# Tuning a minibinder against shikimate kinase

The target is shikimate kinase from an uncultured bacterium.

Target sequence: MLIILFGLSGSGKNFVGEILAKEFHFHYWDADAALPEKMREAIAHKQFFTQAMRDEMTELVIKKIDALQSQHEHLVISQALYKEKNRTTLSIAFPGAIFVHVKTTLENIRTRLNKRKNGISYDYAYQISQFFEEPLLAHKILINESDQNAIIGQIKPWLVE

Starting minibinder: QSSSSSSSSSSRRFRERVRQFIEYAERLFQRVERNGDMDDDEYRRLDEKLDQLEAVLRNRDFEKAREEFRKIARELVDELMELLEEIR

Folding the sequences together gives this model.
Amino acid sequence: MLIILFGLSGSGKNFVGEILAKEFHFHYWDADAALPEKMREAIAHKQFFTQAMRDEMTELVIKKIDALQSQHEHLVISQALYKEKNRTTLSIAFPGAIFVHVKTTLENIRTRLNKRKNGISYDYAYQISQFFEEPLLAHKILINESDQNAIIGQIKPWLVE
Amino acid sequence: QSSSSSSSSSSRRFRERVRQFIEYAERLFQRVERNGDMDDDEYRRLDEKLDQLEAVLRNRDFEKAREEFRKIARELVDELMELLEEIR
């Protein structure tokens, strides 16, 4: 089984991924922690990603998921995936993947980003949020209010579908 | 469970995934169509690619069908997403 967690920076995709790893025994990989140097440099200089950067990253993610699937039956990955094009590219490569939009309040995002020692600022996260496209592909919505039991309760029905 | 001896169940699952993708692609096509900016050549080209995806469901060579699916699906989505971006 492959789960792809996506959503805004600060929505708590890592928290959800760790829950799937600990409670449901998925192998968790955070693709946002493995960005190529050009994308890391763009973030450091408060510049925006080009579509070419997003497309290149998506091809790297496909290769990594292919490698991880050979080693793990249950895999969860997290990536922001702001553009529908890139979400759809992943769905073509992995037609059985479950896409999960991890959502939370702007207040929770602000609080989480302000607490991070190394990461993007809330101001930059707010600016890049304008590039987030409403998902048109089939997906689940997970409301993350930092309650592990509530997150588990939302996930369980999807694992038996 | 990915052994070659299980190819008939893998083929059935693959075809289910292709049907789901065709439904998604048809929704994208409808969205582009509703905005009224698609010319006759674009419509014909996209419609032909949808027909080619449906033909993948009838291809009994599973490995060939997988290769065709990935190629055709990628081309179709790239064109549909370009047209959707122009509408925005």

Every structure and every effect on binding described here is a computer prediction, and none has been measured.

## Helix 1 and the target loops around Pro95 and Leu136

The first variant swaps the binder's arginine 17 to isoleucine, and the model says this strengthens the interface. Arg17, on helix 1, lies against the target's Pro95 and Gly96, and Ile17 keeps the contact with Pro95. The proline ring is nonpolar and the arginine has no salt bridge here, so a compact hydrocarbon side chain probably covers the spot without the cost of shielding a charge from water. Ile17 is carried forward, and this variant becomes the reference, the best design so far, against which new swaps are judged.

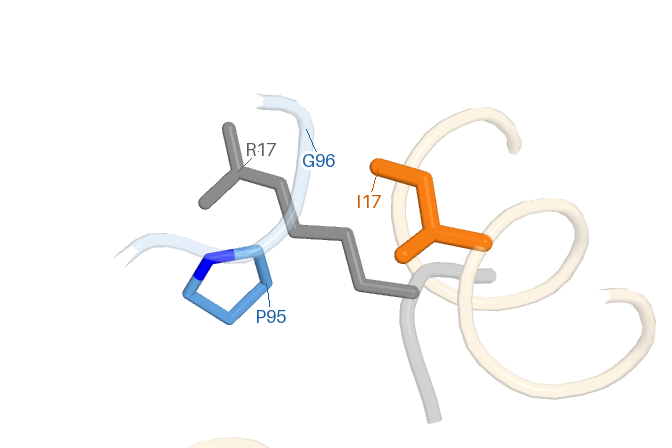
Arginine 17 to isoleucine beside the target's Pro95 and Gly96, with the old side chain in gray, the new one in orange and target residues in blue. Only one of the repeated predictions is pictured each time, with dashes for its possible hydrogen bonds; the discussion ignores those that don't recur across predictions.

With arginine 27 to phenylalanine, phenylalanine 69 to lysine and alanine 73 to serine, the predicted bond with the target is far weaker than in the reference. In the reference, Arg27 hydrogen-bonds to the backbone of the target's Leu136, while on helix 3 Phe69 rests on the target's Pro95 and Ala73 on its Ile92. The variant has no reliable docking position. It removes a hydrogen-bond donor and puts polar groups at two nonpolar contacts, and any of these changes could be responsible.

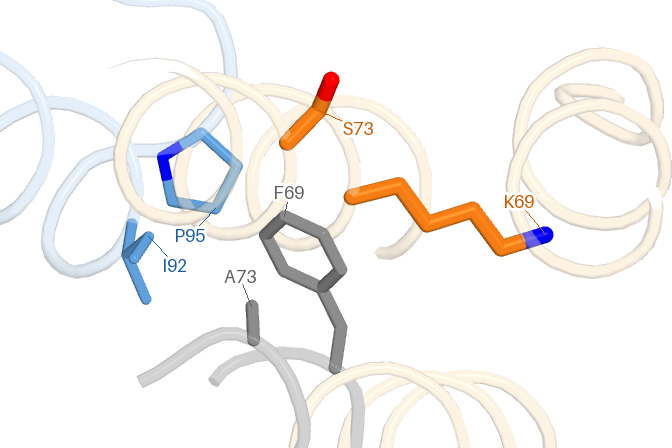
Phenylalanine 69 to lysine and alanine 73 to serine, overlaid on the reference pose near the target's Ile92 and Pro95.

The variant combining tyrosine 24 to glutamine, arginine 31 to tyrosine and glutamate 85 to methionine is predicted to lower affinity sharply. Tyr24 hydrogen-bonds to the target's Glu84 and Thr88 and lies against Thr88, Leu136 and Leu137. The binder's Arg31 also leans on Leu136, and its Glu85 sits near the like-charged Glu133 of the target. The model cannot place this variant with confidence. I suspect the loss of the tyrosine, since glutamine can hydrogen-bond but has no ring to pack, though the other swaps may contribute.

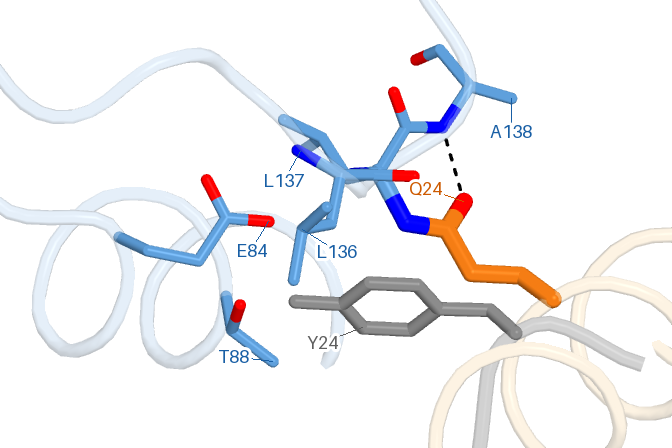
Tyrosine 24 to glutamine among the target's Glu84, Thr88, Leu136 and Leu137.

For isoleucine 17 to tyrosine, aspartate 78 to asparagine and arginine 88 to histidine, the model expects binding to hold about level. Tyr17 stays on the target's Pro95 and adds hydrogen bonds to Ser91, including its backbone. Asn78 only grazes the target's Lys85, as the aspartate does. His88, at the binder's tail, gives up the arginine's salt bridge to the target's Glu133, and the binder's Phe69 comes off Pro95. Gains and losses may cancel, and the reference stays as it is.

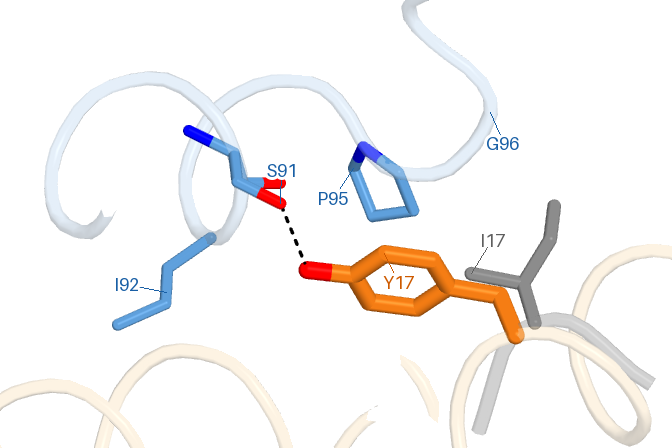
Isoleucine 17 to tyrosine near the target's Ser91, Ile92, Pro95 and Gly96.

## Helix 3 against Glu84 and Lys85

After the single swap of methionine 81 to glycine, predicted binding is greatly reduced. Met81 lies across the target's Glu84 and Lys85, and without it the model finds no convincing complex. Although those two residues end in charges, their hydrocarbon stems offer a surface for a large nonpolar side chain. Glycine leaves that surface bare and may also loosen helix 3.

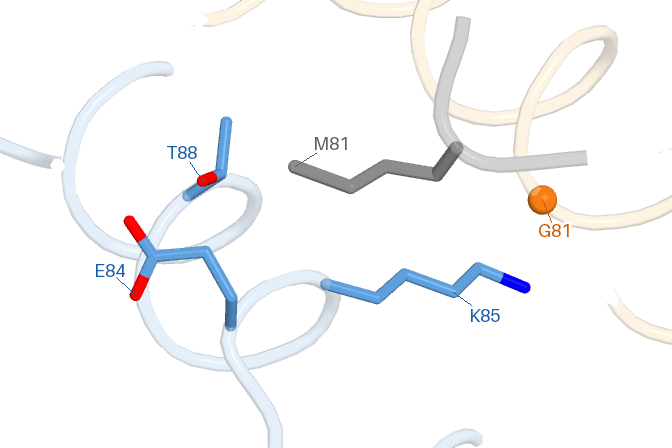
Methionine 81 to glycine opposite the target's Glu84, Lys85 and Thr88.

The model says that isoleucine 17 to leucine, methionine 81 to aspartate and glutamate 85 to lysine together weaken the interface severely. No dependable pose remains. On paper, a lysine at binder position 85 should suit the target's Glu133, and leucine is a modest change beside its Pro95. The likelier trouble is Asp81, which puts a short, charged side chain next to the target's Glu84 where methionine provides packing.

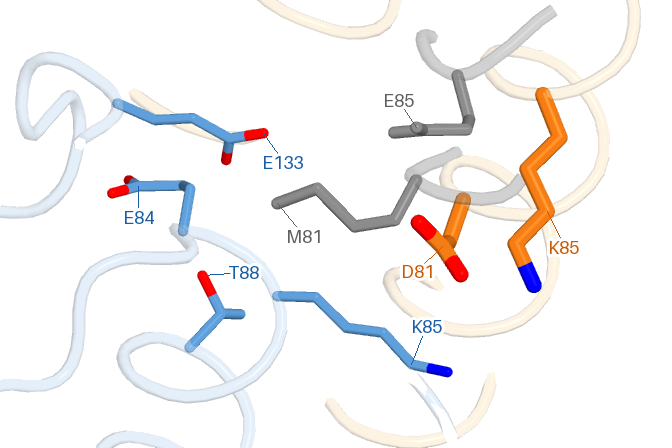
Methionine 81 to aspartate and glutamate 85 to lysine near the target's Glu84, Lys85, Thr88 and Glu133.

In the variant with arginine 74 to leucine and methionine 81 to glutamate, the modelled bond is much weaker than in the reference. Arg74 forms a salt bridge with the target's Glu59 and rests against Thr89, and leucine cannot supply that charge. Glu81 is longer than aspartate but again brings an acid toward the target's Glu84. The docking becomes uncertain, and either swap could account for it.

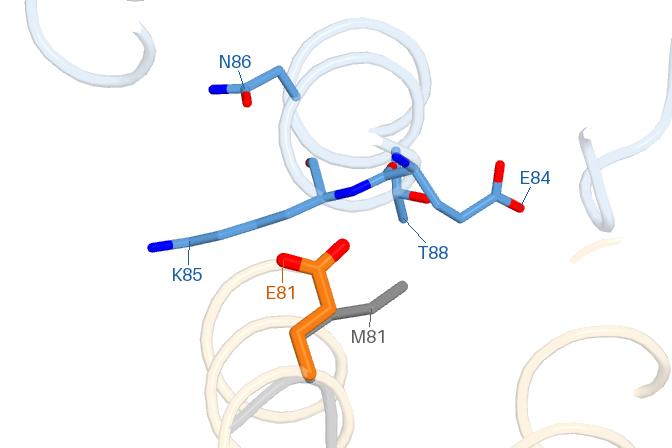
Methionine 81 to glutamate, overlaid on the reference pose near the target's Glu84, Lys85 and Thr88.

Isoleucine 17 to leucine, alanine 73 to serine and glutamate 85 to glutamine make a variant computed to be strongly affinity-lowering. The swaps look mild, yet the model cannot settle on a binding mode. Ala73 sits against the target's Ile92, where a serine hydroxyl may be unwelcome, and leucine may fit Pro95 differently from isoleucine. Glutamine should ease the repulsion from the target's Glu133, but any such benefit is not enough.

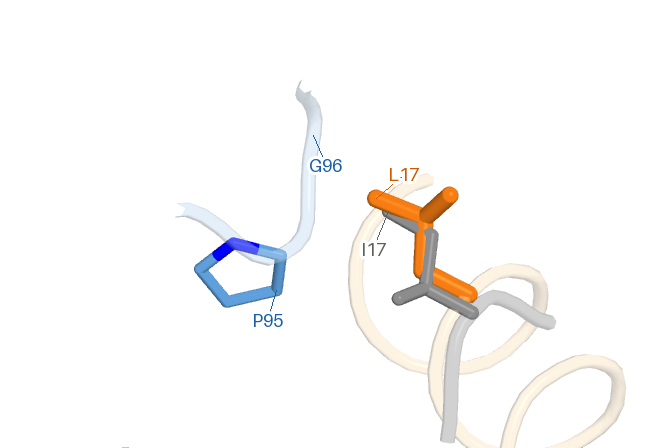
Isoleucine 17 to leucine beside the target's Pro95 and Gly96.

## Around Ile92, Ala93 and Glu59

For arginine 31 to lysine with arginine 70 to lysine, the model expects binding to rise. Arg70, on helix 3, contacts the target's Ile92 and hydrogen-bonds to the backbone of Ala93. Lys70 does both and also reaches Pro95, whereas the binder's Lys31 only brushes the target's Leu136 and has less contact than the arginine. The slimmer lysine may fit better at position 70, although the pair is not tested separately. Both lysines join the reference.

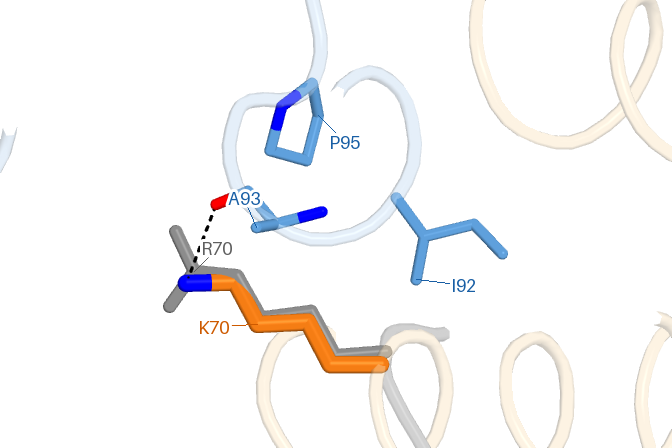
Arginine 70 to lysine beside the target's Ile92, Ala93 and Pro95.

Predicted binding drops steeply after tyrosine 24 to lysine and glutamate 85 to asparagine. The model loses its confidence in the complex. Lysine might pair with the target's Glu84, but it cannot reproduce a ring lying against Thr88, Leu136 and Leu137. Tyr24 again looks important, with the caveat that both variants lacking it also change the binder's Glu85.

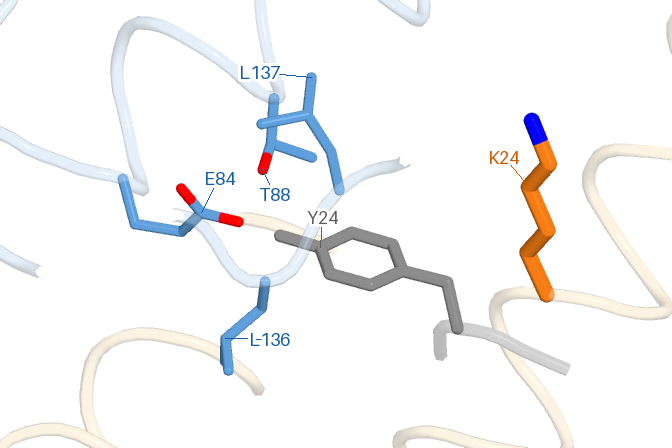
Tyrosine 24 to lysine among the target's Glu84, Thr88, Leu136 and Leu137.

The model says that lysine 31 to phenylalanine, lysine 70 to valine and arginine 88 to asparagine greatly weaken the interface. No trustworthy pose emerges. Valine has no side-chain donor for the backbone of the target's Ala93, asparagine cannot keep the salt bridge to its Glu133, and Phe31 adds bulk near its Leu136. The earlier His88 variant does without that salt bridge, which makes Val70 a plausible suspect but does not prove the case.

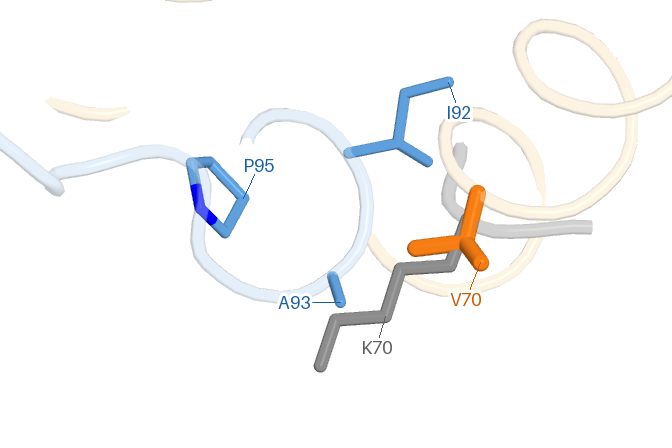
Lysine 70 to valine beside the target's Ile92, Ala93 and Pro95.

With isoleucine 17 to valine, alanine 73 to glycine and aspartate 78 to serine, the computed bond is far weaker than in the reference. Here the complex still has a readable pose. Val17 keeps the target's Pro95 but loses Gly96, Gly73 hardly reaches Ile92, and Ser78 drops the faint contact with Lys85. The binder's Lys70 also loses its hydrogen bond to Ala93, and its Arg74 shifts from Thr89 to Ile92. The binder's Phe14 gains contact with Pro95, but shrinking these side chains together seems to unsettle the fit.

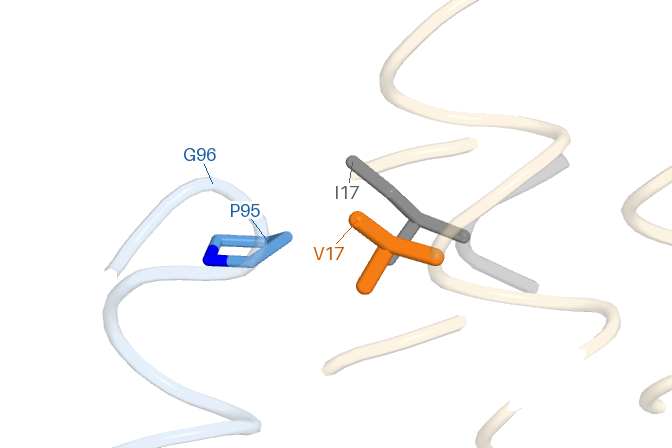
Isoleucine 17 to valine beside the target's Pro95 and Gly96.

Arginine 74 to histidine, on its own, is predicted to lower affinity by a large margin. His74 still contacts the target's Thr89 and picks up Ile92, but the salt bridge to Glu59 is gone. The binder's Lys70 also lets go of Ala93 and Pro95, and its Ile17 of Gly96. Histidine is shorter and mostly neutral, so I infer that a long, positive side chain here anchors helix 3. That fits the Leu74 variant too.

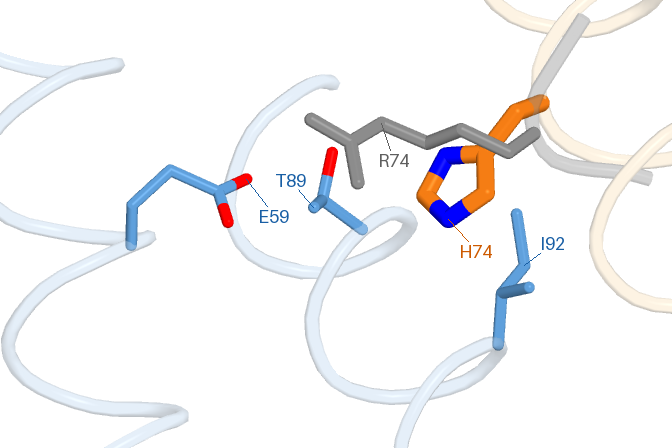
Arginine 74 to histidine near the target's Glu59, Thr89 and Ile92.

## The Thr88 face and its edges

For isoleucine 72 to valine, valine 77 to isoleucine and methionine 81 to phenylalanine, the model expects binding to improve. Position 72 has no lasting contact with the target before or after. Ile77 meets the target's Thr88 and Ile92 as valine does, with a little more bulk. Phe81 keeps the target's Glu84 and Lys85 and extends to Thr88, while the binder's Phe21 loses contact with that threonine. Fuller nonpolar coverage is a reasonable explanation, consistent with the glycine and acid variants at position 81, but no single swap can take the credit. All three enter the reference.

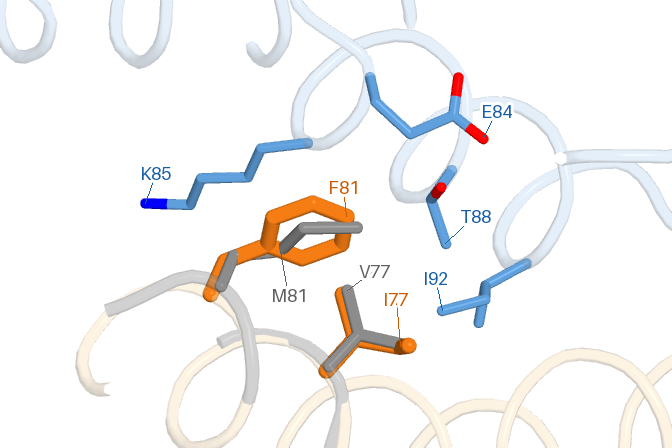
Methionine 81 to phenylalanine and valine 77 to isoleucine against the target's Glu84, Lys85, Thr88 and Ile92.

After leucine 28 to serine, predicted binding is much reduced. Leu28, on helix 1, makes only glancing contact with the target's Leu136, and Ser28 makes no steady contact. Farther away, the binder's Ile17 leaves the target's Gly96 and its Lys70 leaves Ile92. So small a direct loss hardly explains the result, and the leucine may help hold the binder's own helices in position.

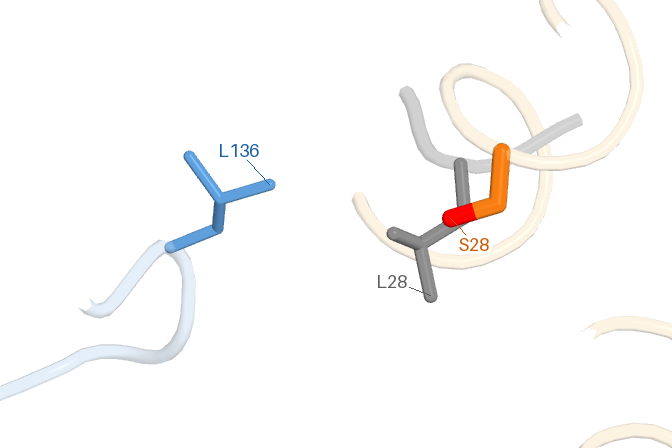
Leucine 28 to serine near the target's Leu136.

The model says that phenylalanine 21 to methionine with aspartate 78 to glutamate weakens the interface, though less drastically. Met21 retains the contact with the target's Ile92, Glu78 is long enough to form a salt bridge with its Lys85, and the binder's Tyr24 gains packing on Glu84. Against that, the binder's Ile17 loses Gly96 and its Lys70 loses Ile92. A flexible methionine may support this patch less well than a ring. Whatever the cause, the new salt bridge does not compensate, and neither swap is kept.

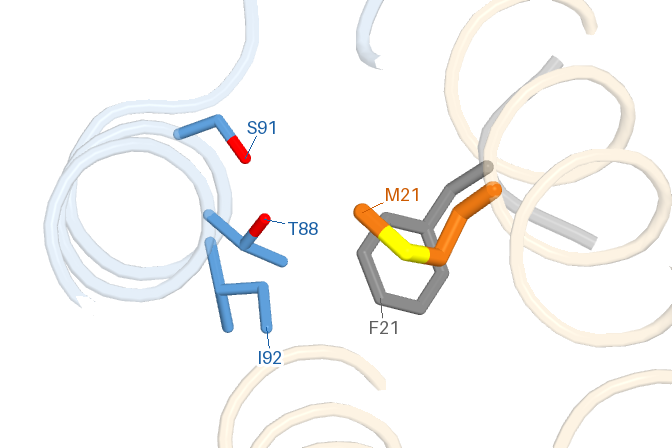
Phenylalanine 21 to methionine near the target's Thr88, Ser91 and Ile92.

## What this target wants

The best design overall is the Phe81 variant, which carries Ile17, Lys31, Lys70, Val72, Ile77 and Phe81. It is predicted to bind far better than the starting design, with a confidently modelled interface.

Final sequence: QSSSSSSSSSSRRFREIVRQFIEYAERLFQKVERNGDMDDDEYRRLDEKLDQLEAVLRNRDFEKAREEFKKVARELIDELFELLEEIR

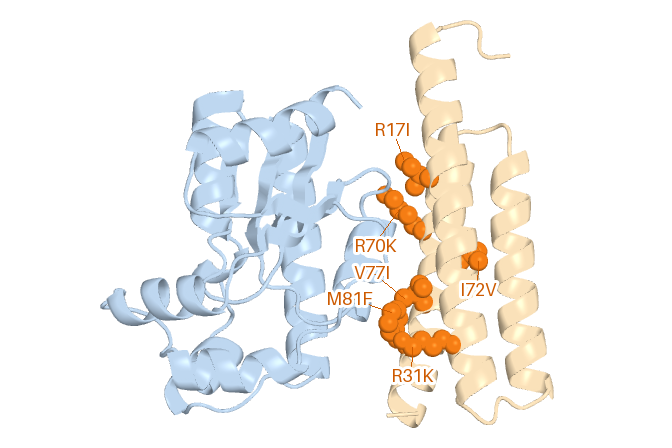
The whole final complex, with the target in pale blue, the binder in pale orange and the side chains that differ from the start as orange spheres.

The predictions favor nonpolar cover over the target's Thr88, Ile92 and Pro95, supplied by the binder's Ile17, Phe21, Phe69, Ala73 and Ile77. They also favor a large nonpolar side chain at binder position 81, across the stems of the target's Glu84 and Lys85.

The favored polar anchors pack as well as bond. The binder's Tyr24 joins the target's Glu84 and Thr88 to the Leu136 and Leu137 patch, its Lys70 reaches the backbone of Ala93, and its Arg74 pairs with Glu59. The salt bridge from the binder's Arg88 to the target's Glu133 looks more negotiable.

The clearest things to avoid, each tested alone, are glycine at binder position 81, histidine at 74 and serine at 28. Evidence from combined swaps also argues against acids at 81, serine or glycine at 73, and removing the rings at 21, 24 or 69. The binder's Glu85 remains near the target's Glu133, but every replacement comes with other swaps in a poorly ranked variant, so the predictions leave open whether relieving that repulsion would help.